Biochemist: The target is a nucleoside deaminase from Bacilli: MSKEAFMKRAIQLACEAVEHGNTPFGAVIVKDGEMVSEEANEATNGNDPTAHAELLAIRTAGKNLRSESLAGCELYASGEPCPMCLGAIYAAGIQDVYVAYSLEEAVDYDLASPYIYEQVAKPSDKRDVAFIPLKPSHVERHPYDVWKNRK

The starting minibinder is: SKEKIRINMLANSMERFGRAIRSFPKARRAVIEAAQSGSEEEQKKAREKLARMAKFLKSQAERVKELQEMLQ

The two are predicted to dock like this:
């Protein structure tokens, strides 16, 4: 299949997501010209705020390839990935991301908000969500020691 | 291999179909609730939601068939 055909499949998934009661986003992941996952947004109908098409496609591709790395894969996203999905793209090692519809287009249709983009761009001490330190005075096992000493 | 990846794609499509079936009772509940206390317009919207869900289920079943045929 061509790159255009993979993107058309992602767009078809986006349209089907609306029929399922979700927002119109679809994603396809390809390795060596072979589709290894295809997913659509399921956040609304699944009661799962993380169930974006890209995130689901990454999770499914990892399972299908039996790998925590998707290095060498291509992602076809019908809409520009949000900061959450961009973080997942980096974590997976995906460097080739194709996008059909921009963030600006999604904002014009009330499908995206600049809030999360603005927040993630701020220094951590300026965000609405604060990271509050809470380290117990004593723990029986430090998890990073457990990791270091695993055998 | 190419065949193992395609088998996994078929399995994923079957799981997606299952998730779609799980969504159907919500649409049915909306129709029942609209019939009990909804306006004519609310009842119409609930029936349209159920029809869209049925269309979606059909599209997912068709994808399962397509992926099965690619294995043959």
């Amino acid at each position: 299949m061509s790159k255009e055909a993979f993107m058309k499949r992602a767009i078809q998934l986006a349209c089907e997501a609306v029929e399922h009661g979700n927002t119109p986003f679809g994603a396809v992941i390809v390795k060596d010209g072979e589709m290894v996952s295809e997913e659509a947004n399921e956040a609304t109908n699944g009661n799962d705020p993380t169930a974006h098409a890209e995130l689901l496609a990454i999770r499914t591709a990892g399972k299908n390839l039996r790998s925590e790395s998707l290095a060498g894969c291509e992602l076809y996203a019908s809409g520009e990935p949000c900061p959450m999905c961009l973080g997942a793209i980096y974590a997976a090692g995906i460097q080739d991301v194709y996008v059909a519809y921009s963030l600006e287009e999604a904002v014009d249709y009330d499908l995206a908000s600049p809030y999360i983009y603005e927040q993630v761009a701020k220094p951590s001490d300026k965000r609405d969500v604060a990271f509050i330190p809470l380290k117990p005075s004593h723990v029986e096992r430090h998890p990073y020691d457990v990791w270091k000493n695993r055998k | 291999s190419k065949e193992k990846i395609r088998i996994n794609m078929l399995a994923n499509s079957m799981e997606r179909f299952g998730r779609a079936i799980r969504s159907f009772p919500k649409a049915r509940r909306a129709v029942i609730e609209a019939a009990q206390s909804g306006s004519e317009e609310e009842q119409k919207k609930a029936r349209e939601k159920l029809a869209r869900m049925a269309k979606f289920l059909k599209s997912q079943a068709e994808r399962v068939k397509e992926l099965q045929e690619m294995l043959q």

Structural biologist: Every structure and effect here comes from computational modelling of the interface, not from measurement.

Biochemist: What happens with alanine in place of the binder's Asn8 and tyrosine in place of its Met53?

Structural biologist: The pair is predicted to be beneficial, and this variant becomes the reference for further mutations. On helix 1, Ala8 loses a hydrogen bond to the backbone of target Asn64 but still rests against that residue. On helix 2, Tyr53 meets target His20, as methionine does. An aromatic ring may suit histidine better, though neither mutation is tested alone.

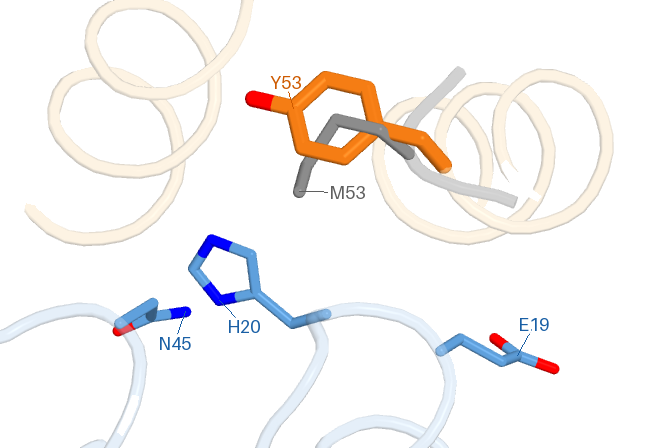
Tyrosine (orange) in place of binder Met53 (gray), with target Glu19, His20 and Asn45 in blue. Here and below, any dashes link polar atoms that lie close in one sampled model; only those that persist from model to model count as bonds in the text.

Biochemist: What about methionine in place of Arg19 and isoleucine in place of Leu67?

Structural biologist: They are predicted to impair binding severely. Arg19's salt bridge to target Glu42 disappears, and methionine finds no lasting partner. Position 67 only grazes target Glu38 either way, so the lost charge pair is the likelier cause.

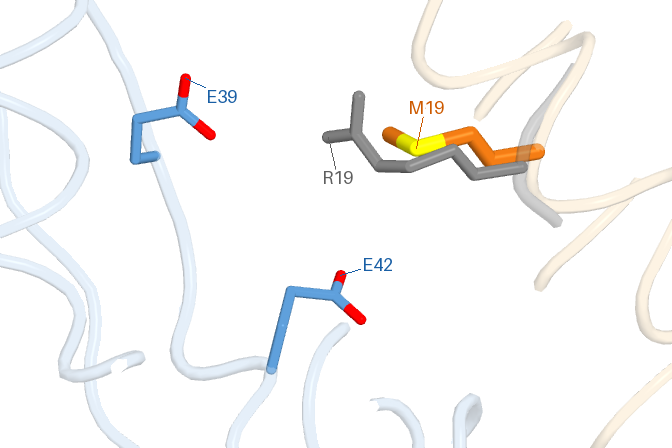
Methionine in place of binder Arg19, with target Glu39 and Glu42.

Biochemist: And arginine in place of Lys2, with glutamate in place of Gln60?

Structural biologist: This variant underperforms badly in silico. Arg2 gains a salt bridge to target Glu34, but Gln60's hydrogen bond to target Glu16 gives way to two neighbouring negative charges. Their repulsion probably outweighs the gain.

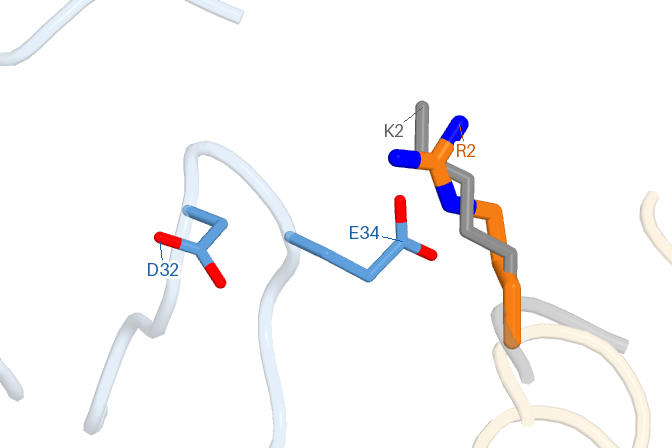
Arginine in place of binder Lys2, with target Asp32 and Glu34.

Biochemist: Suppose it is alanine in place of Lys2 and leucine in place of Gln60?

Structural biologist: That is predicted to be deleterious. Position 2 stays marginal, while leucine cannot hydrogen-bond to target Glu16. Contacts also shift along helix 1, where Asn12 and Arg16 lose hydrogen bonds. Both results suggest that position 60 needs a hydrogen-bond donor.

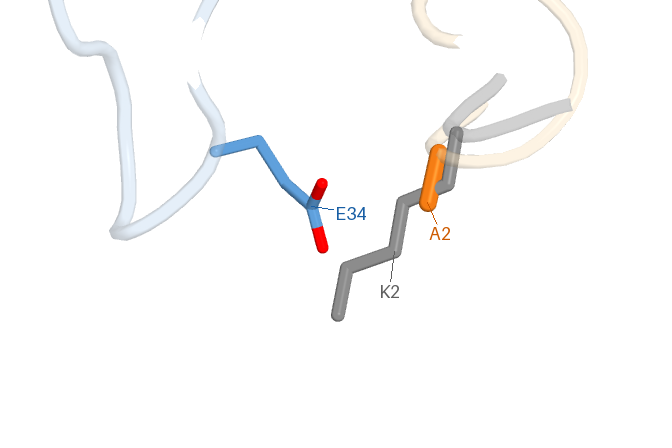
Alanine in place of binder Lys2, with target Glu34.

Biochemist: How about glutamate in place of Gly18 and tyrosine in place of Phe56?

Structural biologist: Together they are predicted to stabilize the complex, giving a new reference. Tyr56 keeps phenylalanine's packing against target Glu16, Glu19 and His20, although binder Ser59 eases off that Glu16. Position 18 stays off the interface. The contacts don't explain the gain; replacing glycine may steady helix 1.

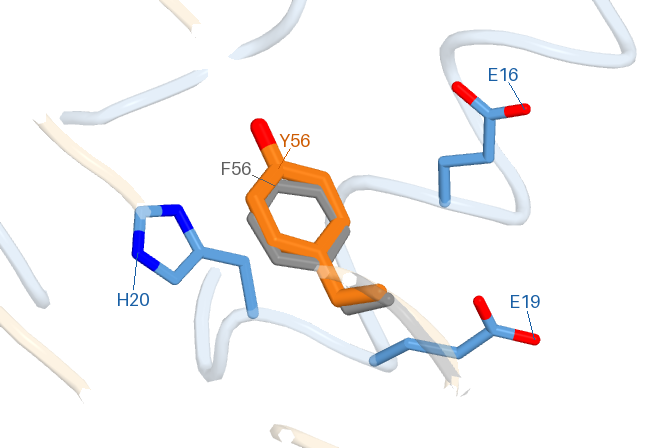
Tyrosine in place of binder Phe56, with target Glu16, Glu19 and His20.

Biochemist: What do alanine in place of Glu15 and histidine in place of Phe17 do?

Structural biologist: They are predicted to be neutral, so the reference stands. Neither helix 1 position holds a target contact before or after.

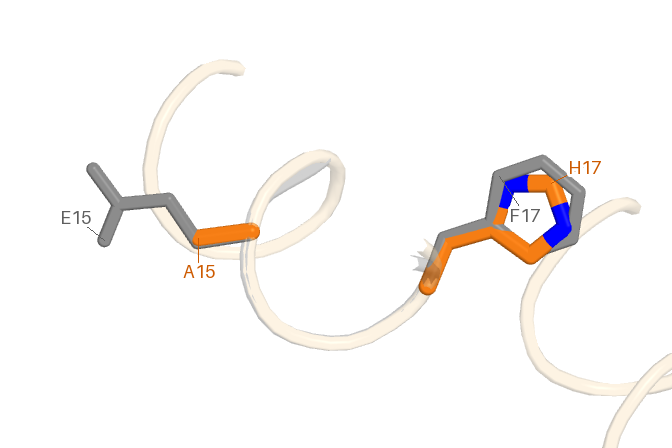
Alanine in place of Glu15 and histidine in place of Phe17 on the binder, with no target residue close enough to show.

Biochemist: Take leucine in place of Met9, asparagine in place of both Ser23 and Lys55, and lysine in place of Arg63.

Structural biologist: That set is predicted to be strongly deleterious, and the binder can no longer be placed reliably. In the reference, Met9 lies along target strand residues Met35 to Glu38, Ser23 hydrogen-bonds to target His20, and Lys55 and Arg63 form salt bridges with target Glu19 and Glu38, respectively. Disturbing any of these could matter.

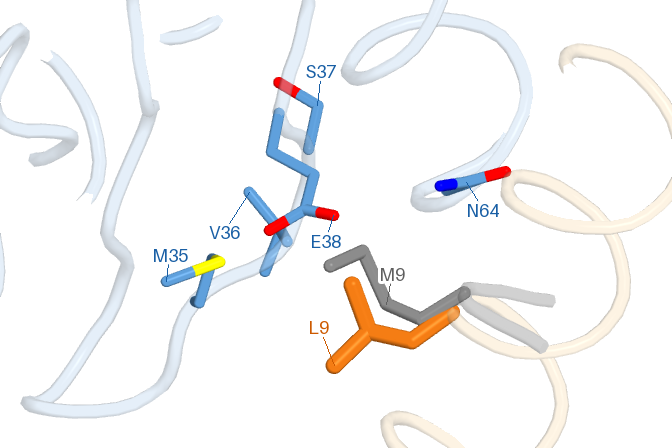
Leucine in place of binder Met9, with target Met35 to Glu38 and Asn64.

Biochemist: And valine in place of both Met9 and Ile32, alanine in place of Ser59, and glutamate in place of Lys65?

Structural biologist: The variant underperforms in silico. The shorter Val9 reaches target Met35 and Val36 but not Ser37 or Glu38. That loss may outweigh gains such as Ala59 settling against target Glu16. Positions 32 and 65 lie outside the interface.

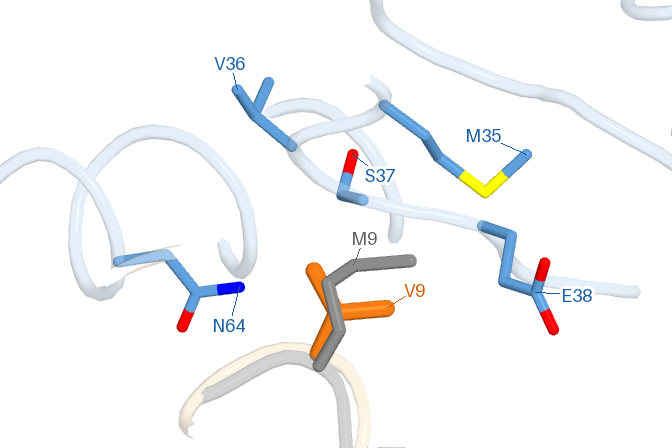
Valine in place of binder Met9, with target Met35 to Glu38 and Asn64.

Biochemist: What of methionine in place of Ala8 and lysine in place of Arg52?

Structural biologist: These are predicted to destabilize the complex. Met8 touches target Asn64, as alanine does, but Lys52 largely lets go of target Glu19. Neighbouring Tyr53 also loses the hydrogen bonds it makes in the current reference, to target Asn45 and the His20 backbone. Arginine's broad, flat end may help organize this patch.

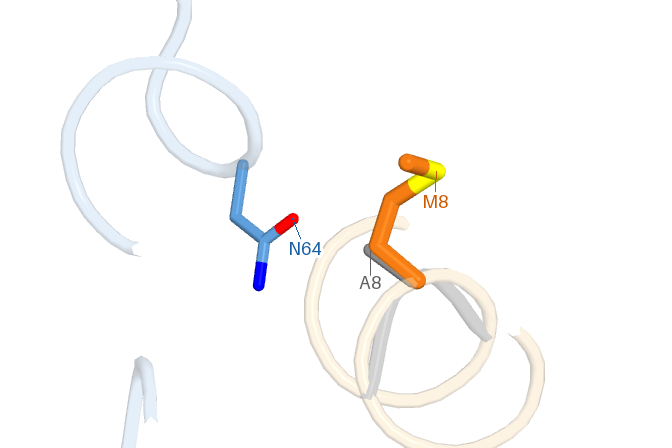
Methionine in place of binder Ala8, with target Asn64.

Biochemist: What if lysine in place of Arg52 comes with arginine in place of Tyr56?

Structural biologist: The combination is predicted to impair binding greatly. Lys52 again only brushes target Glu19, and Arg56 retains just His20 of tyrosine's three target partners. Binder Ser23 and Tyr53 lose their hydrogen bonds to that histidine. A flexible chain seems a poor substitute for the ring.

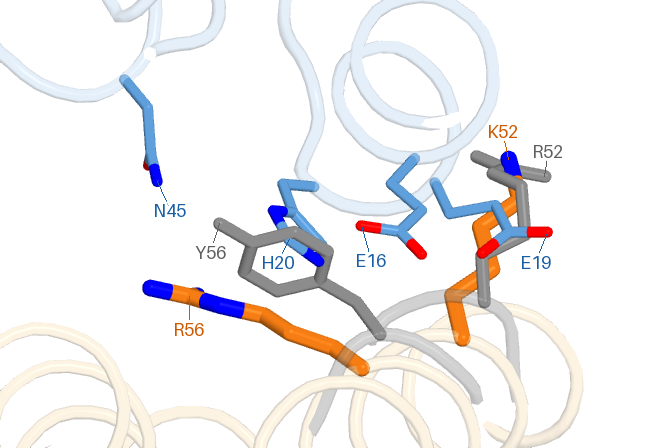
Arginine in place of binder Tyr56 and lysine in place of Arg52, with target Glu16, Glu19, His20 and Asn45.

Biochemist: How does tyrosine in place of Ala20 fare, with asparagine in place of Gln60?

Structural biologist: It underperforms by a wide margin in silico, leaving no trustworthy model of the complex. Ala20 sits just within reach of target His20, so tyrosine might crowd it, while asparagine may be too short to bond with target Glu16.

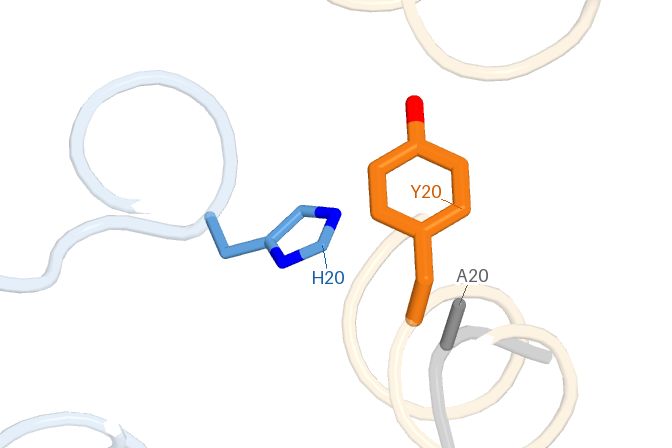
Tyrosine in place of binder Ala20, with target His20.

Biochemist: Consider alanine in place of Ser13, histidine in place of Phe17, glycine in place of Pro25 and glutamate in place of Lys45.

Structural biologist: This variant outperforms the reference in silico and replaces it. None of these positions contacts the target consistently. Elsewhere, binder Ser59 regains its packing against target Glu16, and binder Arg16 loses a hydrogen bond to the backbone of target Glu38. The benefit may come through the binder's fold, but the contacts leave it unexplained.

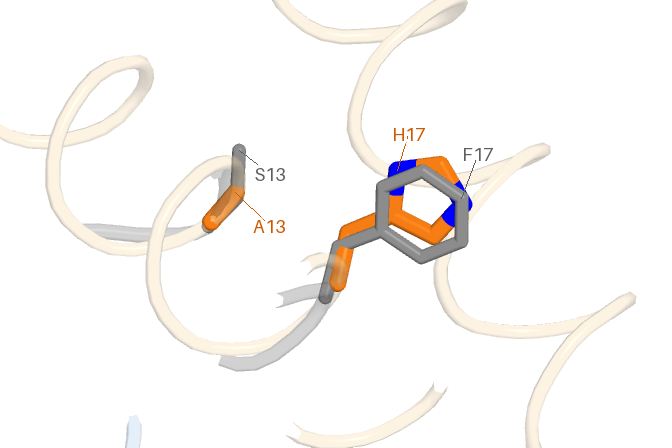
Alanine in place of Ser13 and histidine in place of Phe17 on the binder, with no target residue near enough to draw.

Biochemist: What about asparagine in place of both Arg6 and Ser59, lysine in place of Arg52, and leucine in place of Arg63?

Structural biologist: They are predicted to destabilize the complex severely, and no dependable arrangement emerges. Uncharged residues cannot keep the salt bridges from Arg6 to target Glu34 and from Arg63 to target Glu38. That is a plausible cause, though the other mutations may contribute.

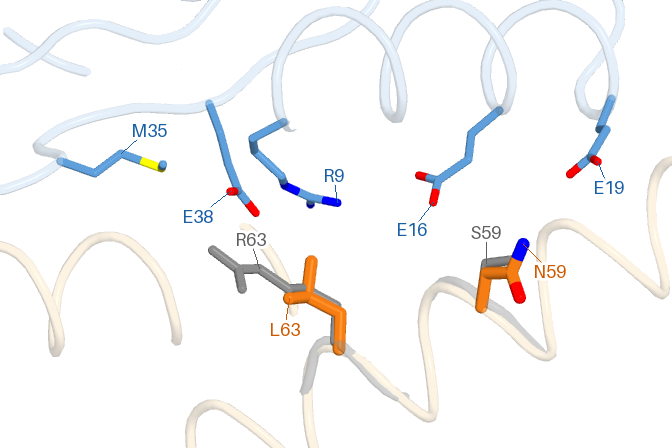
Leucine in place of binder Arg63 and asparagine in place of Ser59, overlaid on the reference pose, with target Arg9, Glu16, Glu19, Met35 and Glu38.

Biochemist: And lysine in place of Arg16, glutamine in place of Tyr53, arginine in place of Tyr56 and methionine in place of Gln60?

Structural biologist: The set is predicted to be deleterious. Gln53 only skims target His20 and Asn45, Arg56 loses target Glu16 and Glu19, and Met60 gives up the hydrogen bond to that Glu16. Binder Lys16 pairs with target Glu39 instead of Glu38. New contacts from binder Arg52 and Ser59 to target His20 may cushion the losses.

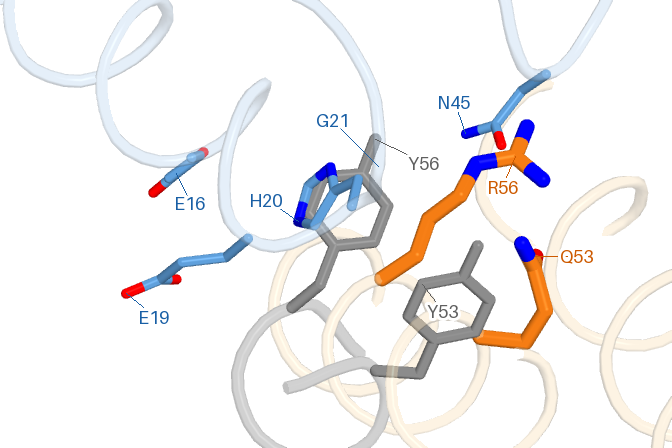
Glutamine in place of binder Tyr53 and arginine in place of Tyr56, with target Glu16, Glu19, His20, Gly21 and Asn45.

Biochemist: Suppose we have glutamate in place of Ala8, leucine in place of Arg52, asparagine in place of Ser59 and lysine in place of Arg63?

Structural biologist: In silico, that variant underperforms heavily. Lys63 loses the salt bridge to target Glu38 yet stays near the positive target Arg9, probably leaving repulsion uncompensated. Leu52 hardly reaches target Glu19, although Asn59 gains a hydrogen bond to it. Glu8 still rests on target Asn64.

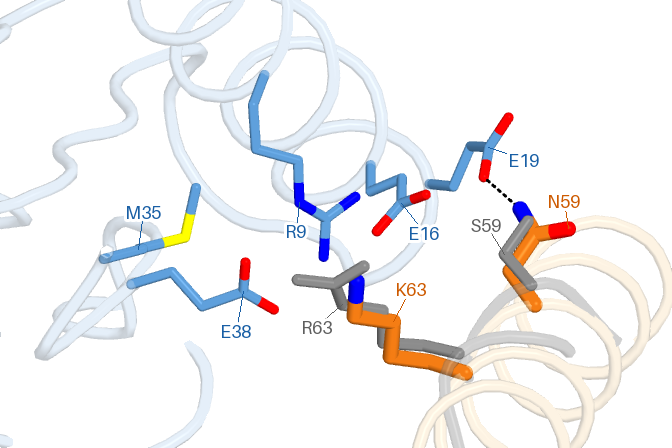
Lysine in place of binder Arg63 and asparagine in place of Ser59, with target Arg9, Glu16, Glu19, Met35 and Glu38.

Biochemist: What happens with threonine in place of Asn12 and tyrosine in place of Arg52?

Structural biologist: They are predicted to impair binding sharply, and the binder's placement becomes uncertain. Threonine may miss Asn12's hydrogen bond to target Asn64, and tyrosine lacks arginine's positive charge beside target Glu19. Their effects can't be separated.

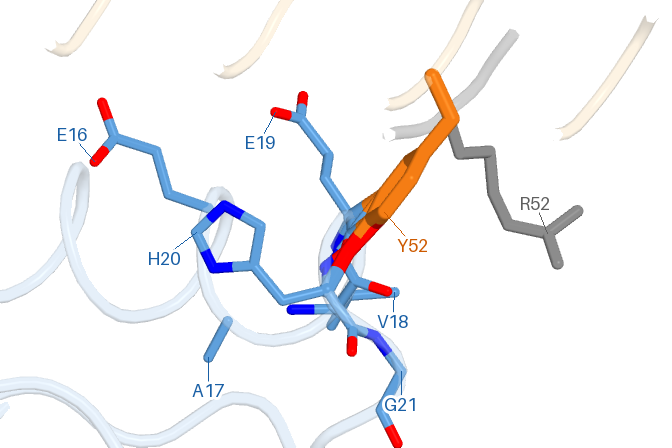
Tyrosine in place of binder Arg52, with target Glu16 to Gly21.

Biochemist: Which design comes out best overall?

Structural biologist: It is the reference carrying Ala8, Ala13, His17, Glu18, Gly25, Glu45, Tyr53 and Tyr56, which far outperforms the start in silico and has a confidently predicted interface: SKEKIRIAMLANAMERHERAIRSFGKARRAVIEAAQSGSEEEQKEAREKLARYAKYLKSQAERVKELQEMLQ

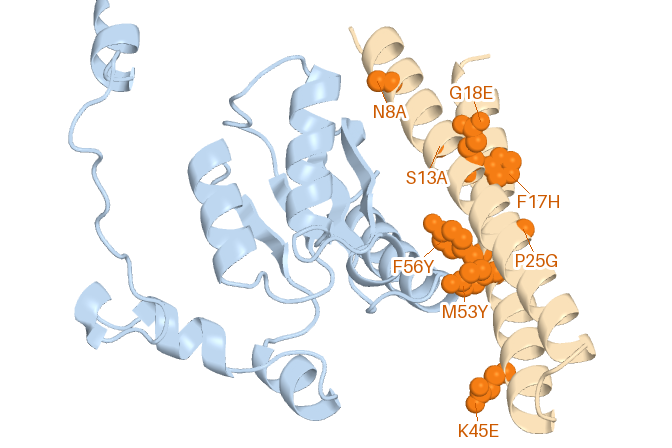
The final complex, with the target pale blue, the binder pale orange and side chains that differ from the start as orange spheres.

Biochemist: So what does this target want from a binder?

Structural biologist: The predictions favor positive side chains facing its glutamates: binder Arg6 at target Glu34, Arg16 and Arg63 at Glu38, Arg19 at Glu42, and Arg52 and Lys55 at Glu19. They favor tyrosines at binder positions 53 and 56 around target His20, and hydrophobic Ile5 and long Met9 against the target strand around Val36. Neutral polar groups complete the interface, with binder Asn12, Ser23 and Gln60 bonding to target Asn64, His20 and Glu16, respectively.

They disfavor a negative charge at binder position 60, a shorter side chain at 9, losing the ring at 56, and replacing interface arginines, even with lysine. Because the mutations come in groups, each preference remains an inference.